The target is a Spy/CpxP family protein refolding chaperone from Paraburkholderia.

Target sequence: MKELHAELKITPAEEDQWAKVADVMRNHAKTVDDLIQRRHDNAQQQNAVENLQSWNEIARANAEGSKAMLDAFSALYTSMPDSQKKLADAAFRPTEAHTK

Starting nanobody, numbered sequentially along the chain: QVQLVESGGGVVQTGDSLMLSCTVSGHFLFLPRMGWFRQTPRKQREFVAAISSSGDYTIYGNSVKGRFTVSRDNAKNMVYLRMNSLKPEDTAVYFCAVIDPNVPDVDDPDGYDYWGQGTQVTVSS

Co-folded model of the target and the binder:
């Protein structure tokens, strides 16, 4: 979070919109962390359907977090000057040298 | 570009403590969940510990629970593994790793996207 703030060169005028982006990141991380912890804690008691339900809950939380991030970041990005948009474009570019 | 660099390994005696560090660099949309794994030459990678993005939730492998503590300092982009009461069985190459945020099982090495090069820990009897 600090690294992205610095890398995008977030200005004082952008801090309120950045705060909304940061809140989305934080809330998403907490939601997914809670679900993953519960999945781990319950792993030995779940039947196959419960296992799939747990997996689906995490996948849905990630999808919702991505949507929330898109909405919050798009508002910030639209207000950025072109030079700052280029920094953002570079920061979000996938890492090509590292593949699974 | 994501890079993970482990440090702090070495040769220690049974009963000693050691702290490993992992420097995490790169661009993440979300602050990553991190794991520690270890490997000996003839065995598959063994899950050691995982830590949530905030550092508030930790999960440990059964063989290290109660002896090891994982922590992080997000201001420094560092993840740590404090290893207490070390045993010869803890001898291994220790790796830090970043999990794919869509993978639910933190103890499955196949779910980790990025790996460090590893640091050797050797515990003498």
């Amino acid at each position: 979070m600090k690294e992205l703030h610095a890398e995008l060169k977030i200005t004082p005028a952008e801090e309120d919109q950045w705060a909304k982006v940061a809140d989305v990141m934080r809330n998403h991380a907490k939601t997914v962390d809670d679900l993953i912890q519960r999945r781990h804690d319950n792993a030995q008691q779940q039947n196959a359907v419960e296992n799939l339900q747990s997996w689906n809950e995490i996948a849905r939380a990630n999808a919702e977090g991505s949507k929330a991030m898109l909405d919050a970041f798009s508002a910030l990005y639209t207000s950025m000057p072109d030079s700052q948009k280029k920094l953002a474009d570079a920061a979000f570019r996938p890492t090509e040298a590292h593949t699974k | 570009q994501v890079q993970l660099v482990e440090s702090g390994g070495g040769v220690v005696q049974t009963g000693d403590s050691l702290m490993l560090s992992c420097t995490v660099s790169g661009h993440f949309l979300f602050l990553p969940r991190m794991g520690w794994f270890r490997q000996t030459p003839r065995k598959q990678r063994e899950f050691v510990a995982a830590i949530s993005s905030s550092g508030d939730y930790t999960i440990y492998g059964n063989s290290v629970k109660g002896r090891f503590t994982v922590s992080r300092d997000n201001a420094k982009n560092m993840v740590y593994l404090r290893m207490n009461s070390l045993k010869p069985e803890d001898t291994a190459v220790y790796f830090c790793a970043v999990i794919d945020p869509n993978v639910p099982d933190v103890d499955d090495p196949d779910g980790y996207d990025y790996w460090g090069q590893g640091t050797q820990v050797t515990v003498s009897s």

Every structure and binding outcome here comes from computation, not experiment.

## Candidate 1

Problem: Can the F30T, P101T variant out-bind the starting nanobody, the initial parent sequence?

Solution: No, it is predicted to tie, so the parent stays. In CDR1, F30 rests against target M25, H28 and M69, while the smaller threonine only grazes M25 and H28. In CDR3, T101 keeps the backbone hydrogen bond to target N62. A new one, from binder G26 to target E3, may offset the lost packing.

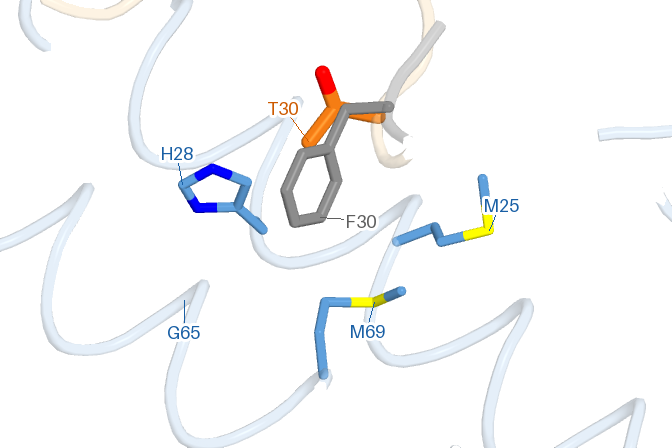
F30T near target M25, H28 and M69, with the old side chain gray, the new one orange and target residues blue. Throughout, dashed lines are the polar contacts of just the one model drawn; some don't hold up in repeat predictions, and the text doesn't count them.

## Candidate 2

Problem: Do G111P and Y114G in CDR3 weaken predicted binding?

Solution: Yes, and the parent stays. G111 has no stable contact and Y114 only brushes target T95 and H98, yet the variant cannot be placed reliably. Moving glycine and proline into or out of a loop may disturb its shape.

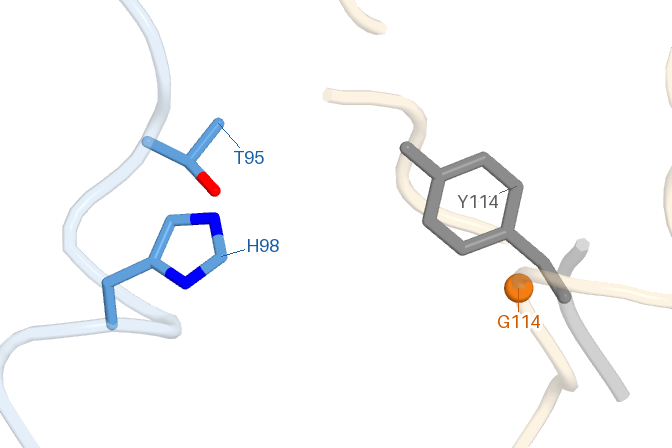
Y114G beside target T95 and H98.

## Candidate 3

Problem: Might you tell me whether S52R, I59T and P104I make a weaker binder?

Solution: Weaker, by prediction, and none is kept. In the parent, CDR2's S52 sits against target D33 and I59 against Q37 and H40, while CDR3's P104 meets R39, W55 and I58. The variant has no dependable binding geometry, leaving the cause unresolved.

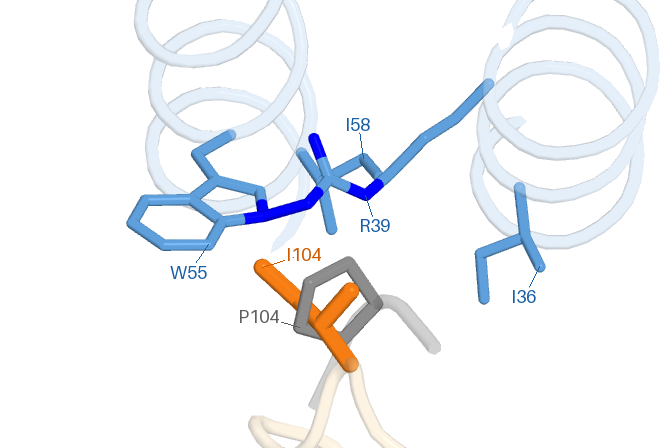
P104I among target I36, R39, W55 and I58.

## Candidate 4

Problem: Can the T58Y, D107E, G111H variant out-bind the parent sequence?

Solution: No, it falls short in the prediction and is dropped. Binder T58 merely skims target Q37, and D107 and G111 have no lasting contacts, so the contacts do not explain why no convincing complex forms.

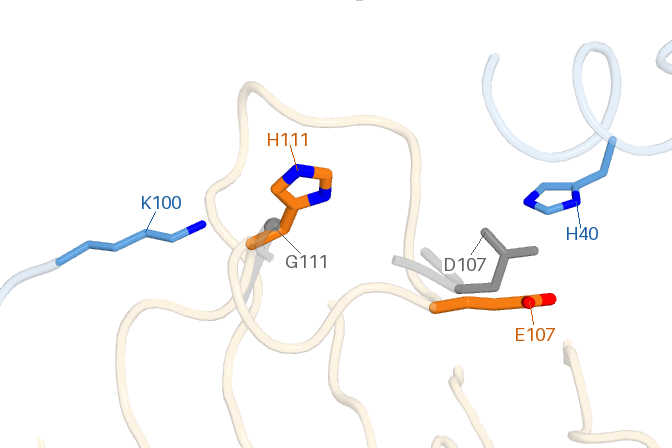
D107E and G111H with target H40 and K100.

## Candidate 5

Problem: Does P104V make the nanobody a weaker binder?

Solution: No, a stronger one in the model, and it becomes the parent sequence. Valine meets the same target R39, W55 and I58 as proline, although binder P101 loses its hydrogen bond to target N62. Valine may fit this largely hydrophobic patch better or relax CDR3.

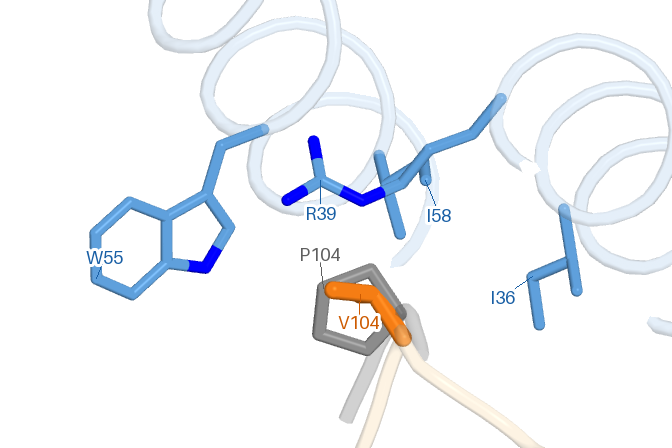
P104V among target I36, R39, W55 and I58.

## Candidate 6

Problem: Could you say whether R33I in CDR1 and Y57W in CDR2 weaken binding?

Solution: Not weaker, just about equivalent in prediction, so the parent stays. I33 touches target I36 as arginine does. W57 trades tyrosine's contact with target D34 for I36 and hydrogen-bonds to the D33 backbone. The nanobody shifts: its S53 and P101 gain hydrogen bonds, while its I59 leaves target Q37.

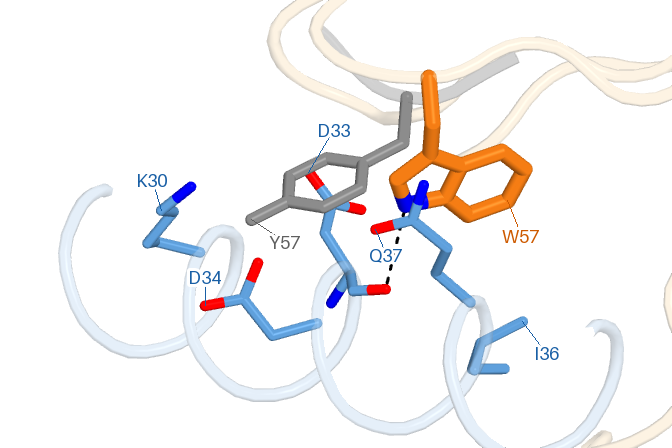
Y57W near target D33, D34, I36 and Q37.

## Candidate 7

Problem: Can the L31T variant out-bind the parent sequence?

Solution: No, the model gives a tie, and L31 stays. Both side chains only graze target M1, so this CDR1 position seems to contribute little at this stage.

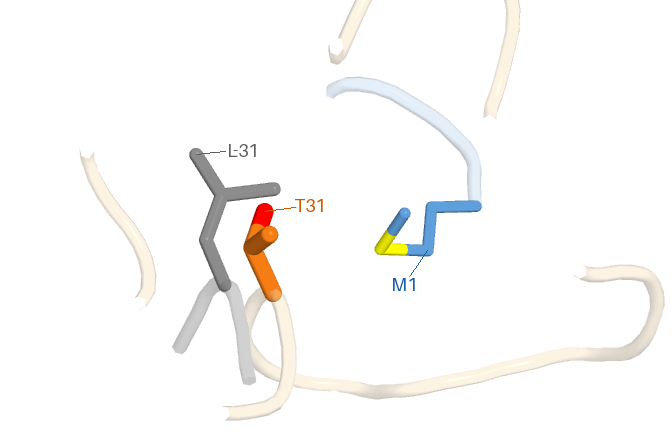
L31T beside target M1.

## Candidate 8

Problem: Do F30S and D105N weaken predicted binding?

Solution: Yes, greatly, and both are discarded. The parent's F30 lies against target M25 and M69, and its CDR3 D105 forms a salt bridge with target R39. Serine lacks the ring and asparagine the charge. Either could explain why the variant finds no reliable placement.

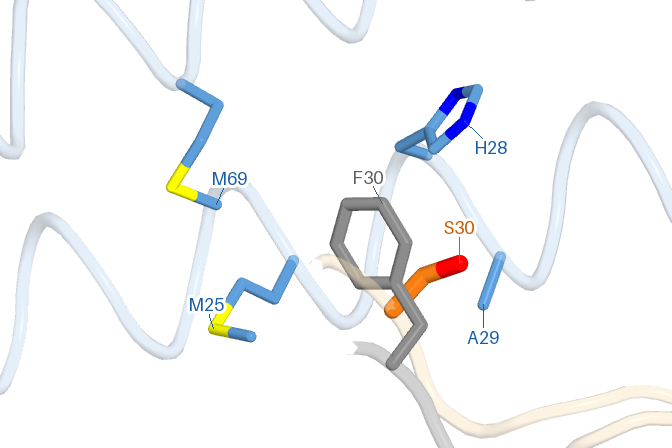
F30S near target M25, H28 and M69.

## Candidate 9

Problem: I wonder whether F30D makes a weaker binder?

Solution: Yes, a weaker one as modelled, so F30 stays. Aspartate loses target M69 and scarcely reaches M25. Since the candidate with neutral T30 ties, the cost may lie in putting a charge beside these methionines as well as in losing the ring.

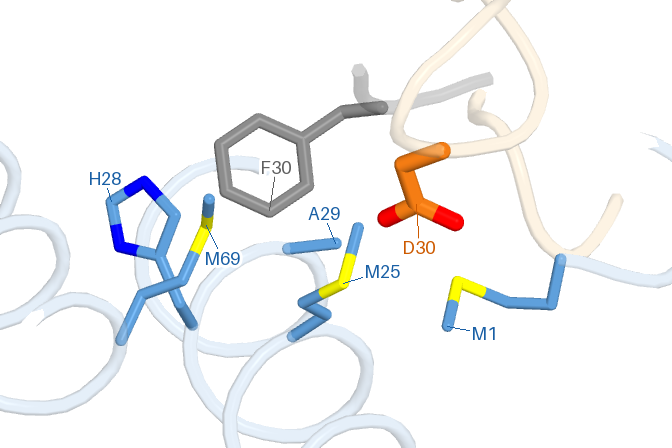
F30D near target M25, H28 and M69.

## Candidate 10

Problem: Can the S53W, Y112L variant out-bind the parent sequence?

Solution: Yes, by a large predicted margin, and it becomes the parent. In CDR2, S53 hardly reaches target D33, whereas W53 lies against A29 and hydrogen-bonds to D33 through its own backbone. CDR1 adds contacts with target M1, E3 and S66, though F30 leaves M25. Binder position 112 makes no stable contact either way, so tryptophan's broad surface is a plausible cause, but it is not tested alone.

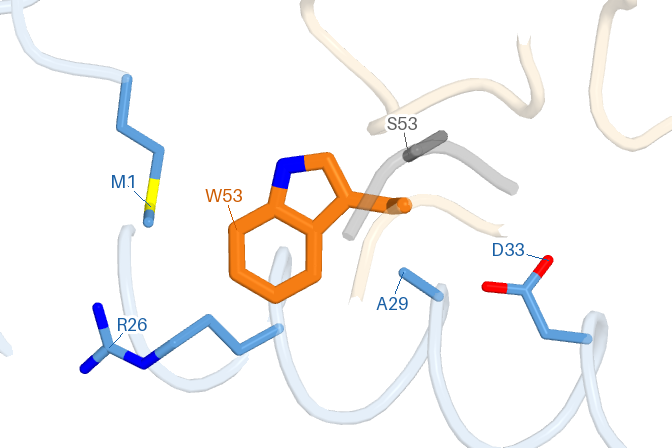
S53W near target M1, R26, A29 and D33.

## Candidate 11

Problem: Do F30H and S54L weaken predicted binding?

Solution: Yes, by a lot, and the parent stays. F30 now contacts target H28, S66 and M69, while the more polar histidine only skims M25 and H28. In CDR2, position 54 goes from brushing target D33 to brushing K30. Framework A75 also loses its backbone hydrogen bond to target K2.

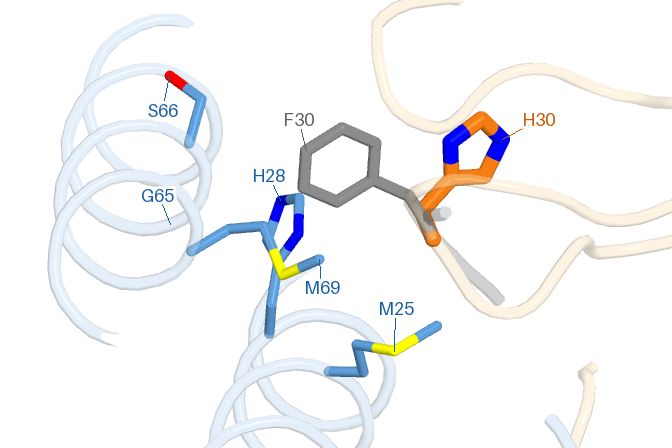
F30H near target H28, S66 and M69.

## Candidate 12

Problem: Might you tell me whether F28M, S52R and Y114K make a weaker binder?

Solution: Much weaker, the model says, and none is kept. No trustworthy complex emerges. Binder F28 and Y114 touch the target only lightly, but S52 sits against target D33. Arginine may be too bulky there despite its complementary charge.

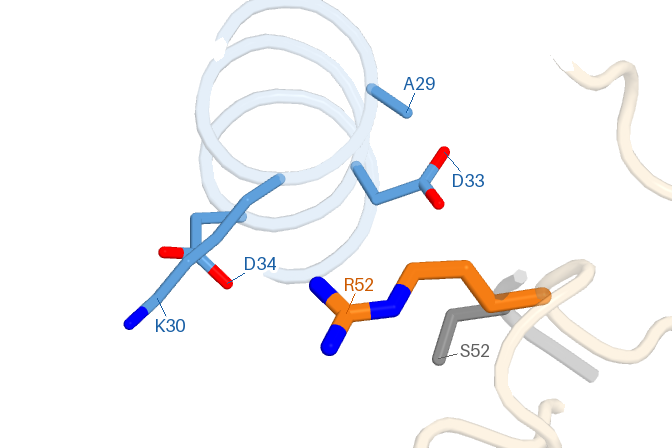
S52R near target A29, K30, D33 and D34.

## Candidate 13

Problem: Can the F30I, V103T, D105E variant out-bind the parent sequence?

Solution: No, it is expected to fall short and is dropped. I30 keeps target H28 but loses S66 and M69. Position 103 still grazes target I36, and E105 preserves the salt bridge to R39. Binder R33 and P101 lose packing on target D33 and H28, respectively, so thinner coverage may be responsible.

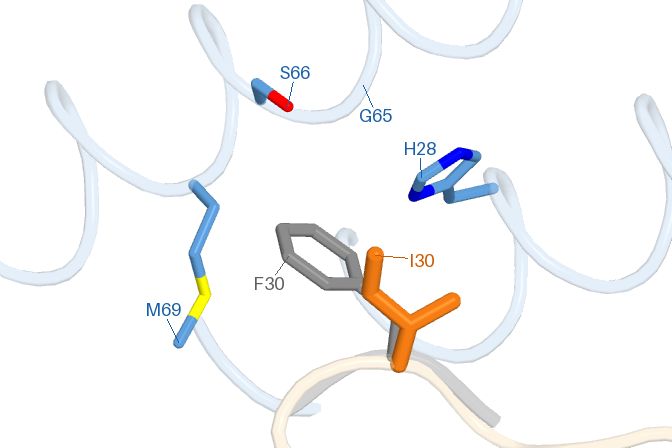
F30I near target H28, S66 and M69.

## Candidate 14

Problem: Do S54E and Y114R weaken predicted binding?

Solution: No, they strengthen it, giving a new parent sequence. Where serine brushes target D33, E54 lies against K30, and their opposite charges may help. R114 gives up tyrosine's faint contacts with target A97 and H98, and binder N102 loses its hydrogen bond to target N62. Neither mutation can be credited alone.

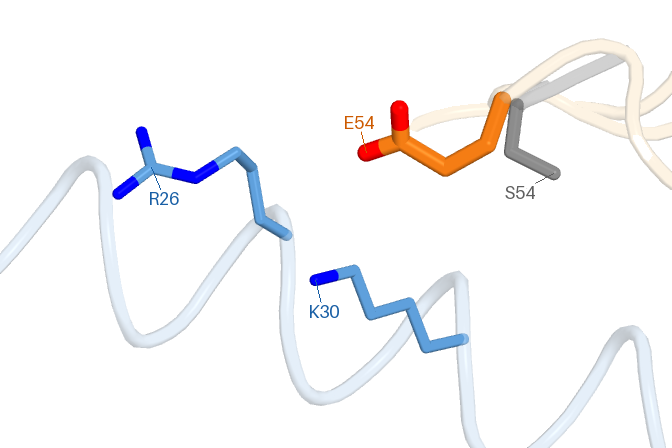
S54E beside target R26 and K30.

## Candidate 15

Problem: Could you say whether L31P and N102H weaken binding?

Solution: They give a far weaker predicted binder, so the parent stays. L31 now spans target M1, M25, R26 and A29, while proline keeps only M25 and A29. Position 102 still just grazes target N62. Binder F30 regains target M25, but binder L29, W53 and P101 lose packing, suggesting that proline may distort CDR1 and unsettle its neighbors.

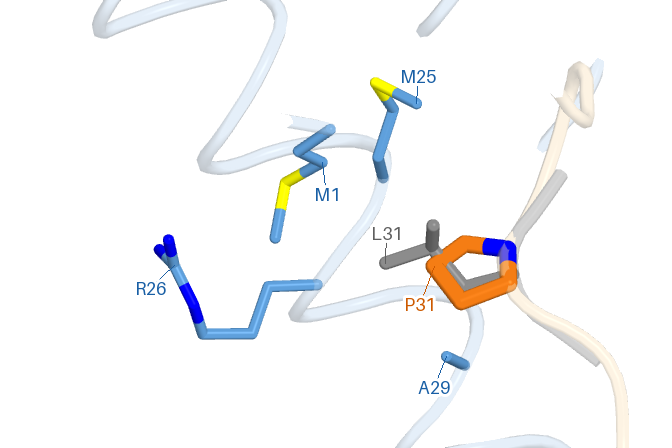
L31P near target M1, M25, R26 and A29.

## Candidate 16

Problem: Can the F28L, I59K, L112I variant out-bind the parent sequence?

Solution: No, it falls far short in the model and is discarded. K59 hydrogen-bonds to target H40 but abandons Q37, while positions 28 and 112 remain peripheral. Binder D56 gains a salt bridge with target K30 but approaches the like-charged D34. Packing on target E3, L4 and K30 is lost, which may outweigh the new polar bonds.

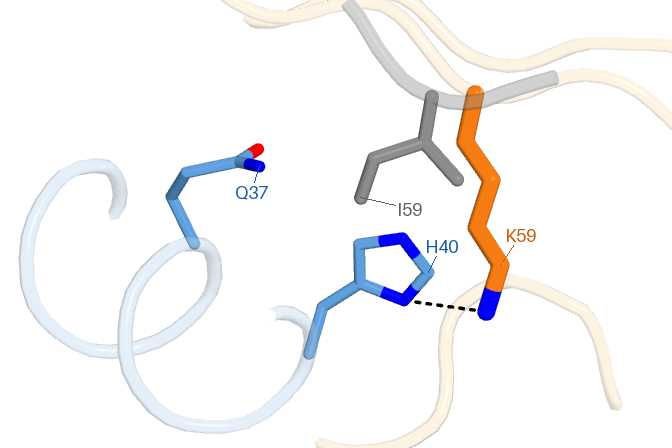
I59K beside target Q37 and H40.

## Candidate 17

Problem: Do H27Y, Y57G and P101L weaken predicted binding?

Solution: No, it is stronger, and this becomes the parent sequence. In CDR1, Y27 preserves histidine's contacts with target E3, L4, E7 and A91. L101 keeps target H28 and N62 and adds hydrophobic contact with A29 and V32. G57 surrenders tyrosine's contacts with target D33 and D34, while binder D56 gains a salt bridge to K30. Some packing elsewhere is lost, and each mutation's share is unknown.

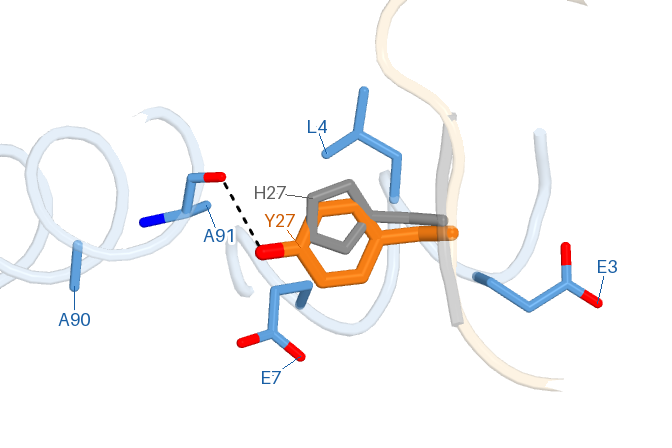
H27Y near target E3, L4, E7 and A91.

## Candidate 18

Problem: I wonder whether L31Y, T58I and D113S make a weaker binder?

Solution: Yes, weaker by prediction, and the parent stays. Y31 meets target M25 and R26 as leucine does, but I58 loses threonine's backbone hydrogen bond to Q37, and S113 loses a faint touch on K100. Binder W53 and N77 gain packing on target M1 but lose hydrogen bonds to D33 and E3, apparently a poor exchange.

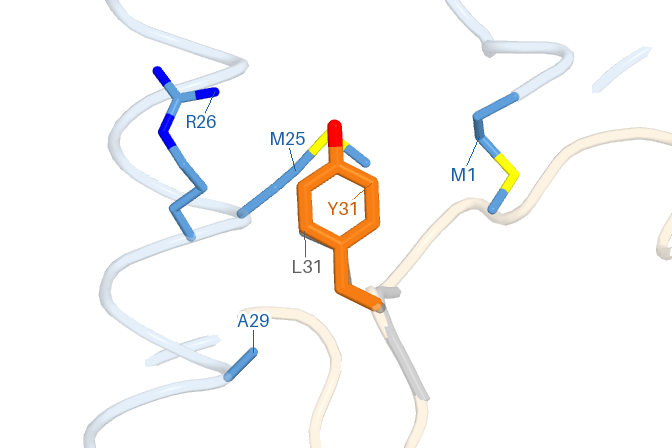
L31Y near target M1, M25, R26 and A29.

## Candidate 19

Problem: Can the L29F, R33Y, S52K variant out-bind the parent sequence?

Solution: No, it is predicted to fall far short and is dropped. The parent's L29 nestles against target L4 and F92, its R33 forms a salt bridge with target D33, and its S52 adjoins that aspartate. The variant has no credible placement, perhaps through crowding or the missing salt bridge.

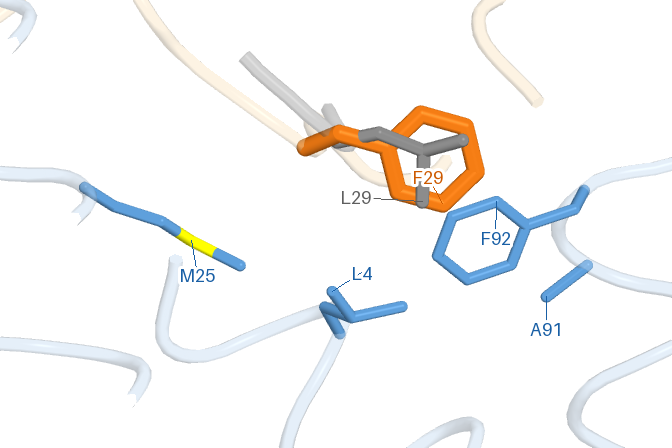
L29F near target L4, M25, A91 and F92.

## What the target wants

Candidate 17 is the best overall, predicted to bind far better than the start, with a confidently modelled interface. It carries H27Y, S53W, S54E, Y57G, P101L, P104V, Y112L and Y114R.

Final sequence: QVQLVESGGGVVQTGDSLMLSCTVSGYFLFLPRMGWFRQTPRKQREFVAAISWEGDGTIYGNSVKGRFTVSRDNAKNMVYLRMNSLKPEDTAVYFCAVIDLNVVDVDDPDGLDRWGQGTQVTVSS

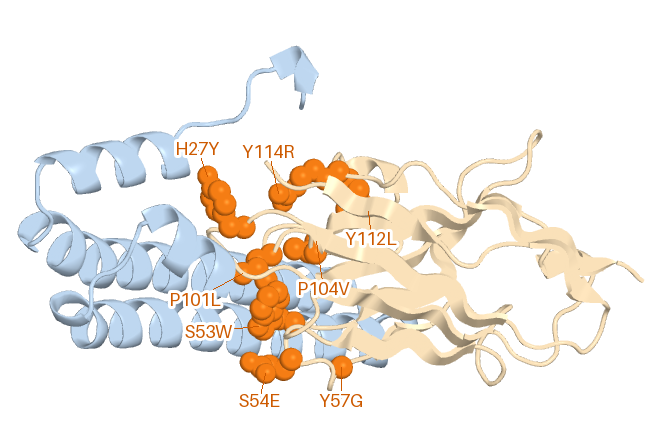
The final complex, with the target pale blue, the binder pale orange and side chains that differ from the start as orange spheres.

The predictions favor hydrophobic coverage of the target's helices. In CDR1, Y27 covers target E3, L4, E7 and A91, L29 meets L4 and F92, F30 meets H28 and M69, and L31 meets M25 and R26. In CDR3, L101 covers target H28, A29 and V32, and V104 suits the patch at R39, W55 and I58, the only gain traced to a single mutation. In CDR2, the favored designs have a small S52, a large W53 and an aliphatic I59 against target H40.

They also favor complementary charges: binder R33 with target D33, binder D56 and E54 near target K30, and binder D105 with target R39. R33 appears replaceable in one tied candidate.

The predictions disfavor aspartate at binder position 30. Less certainly, because other mutations accompany them, they disfavor long basic side chains at 52, lysine at 59, proline at 31 and replacing G111.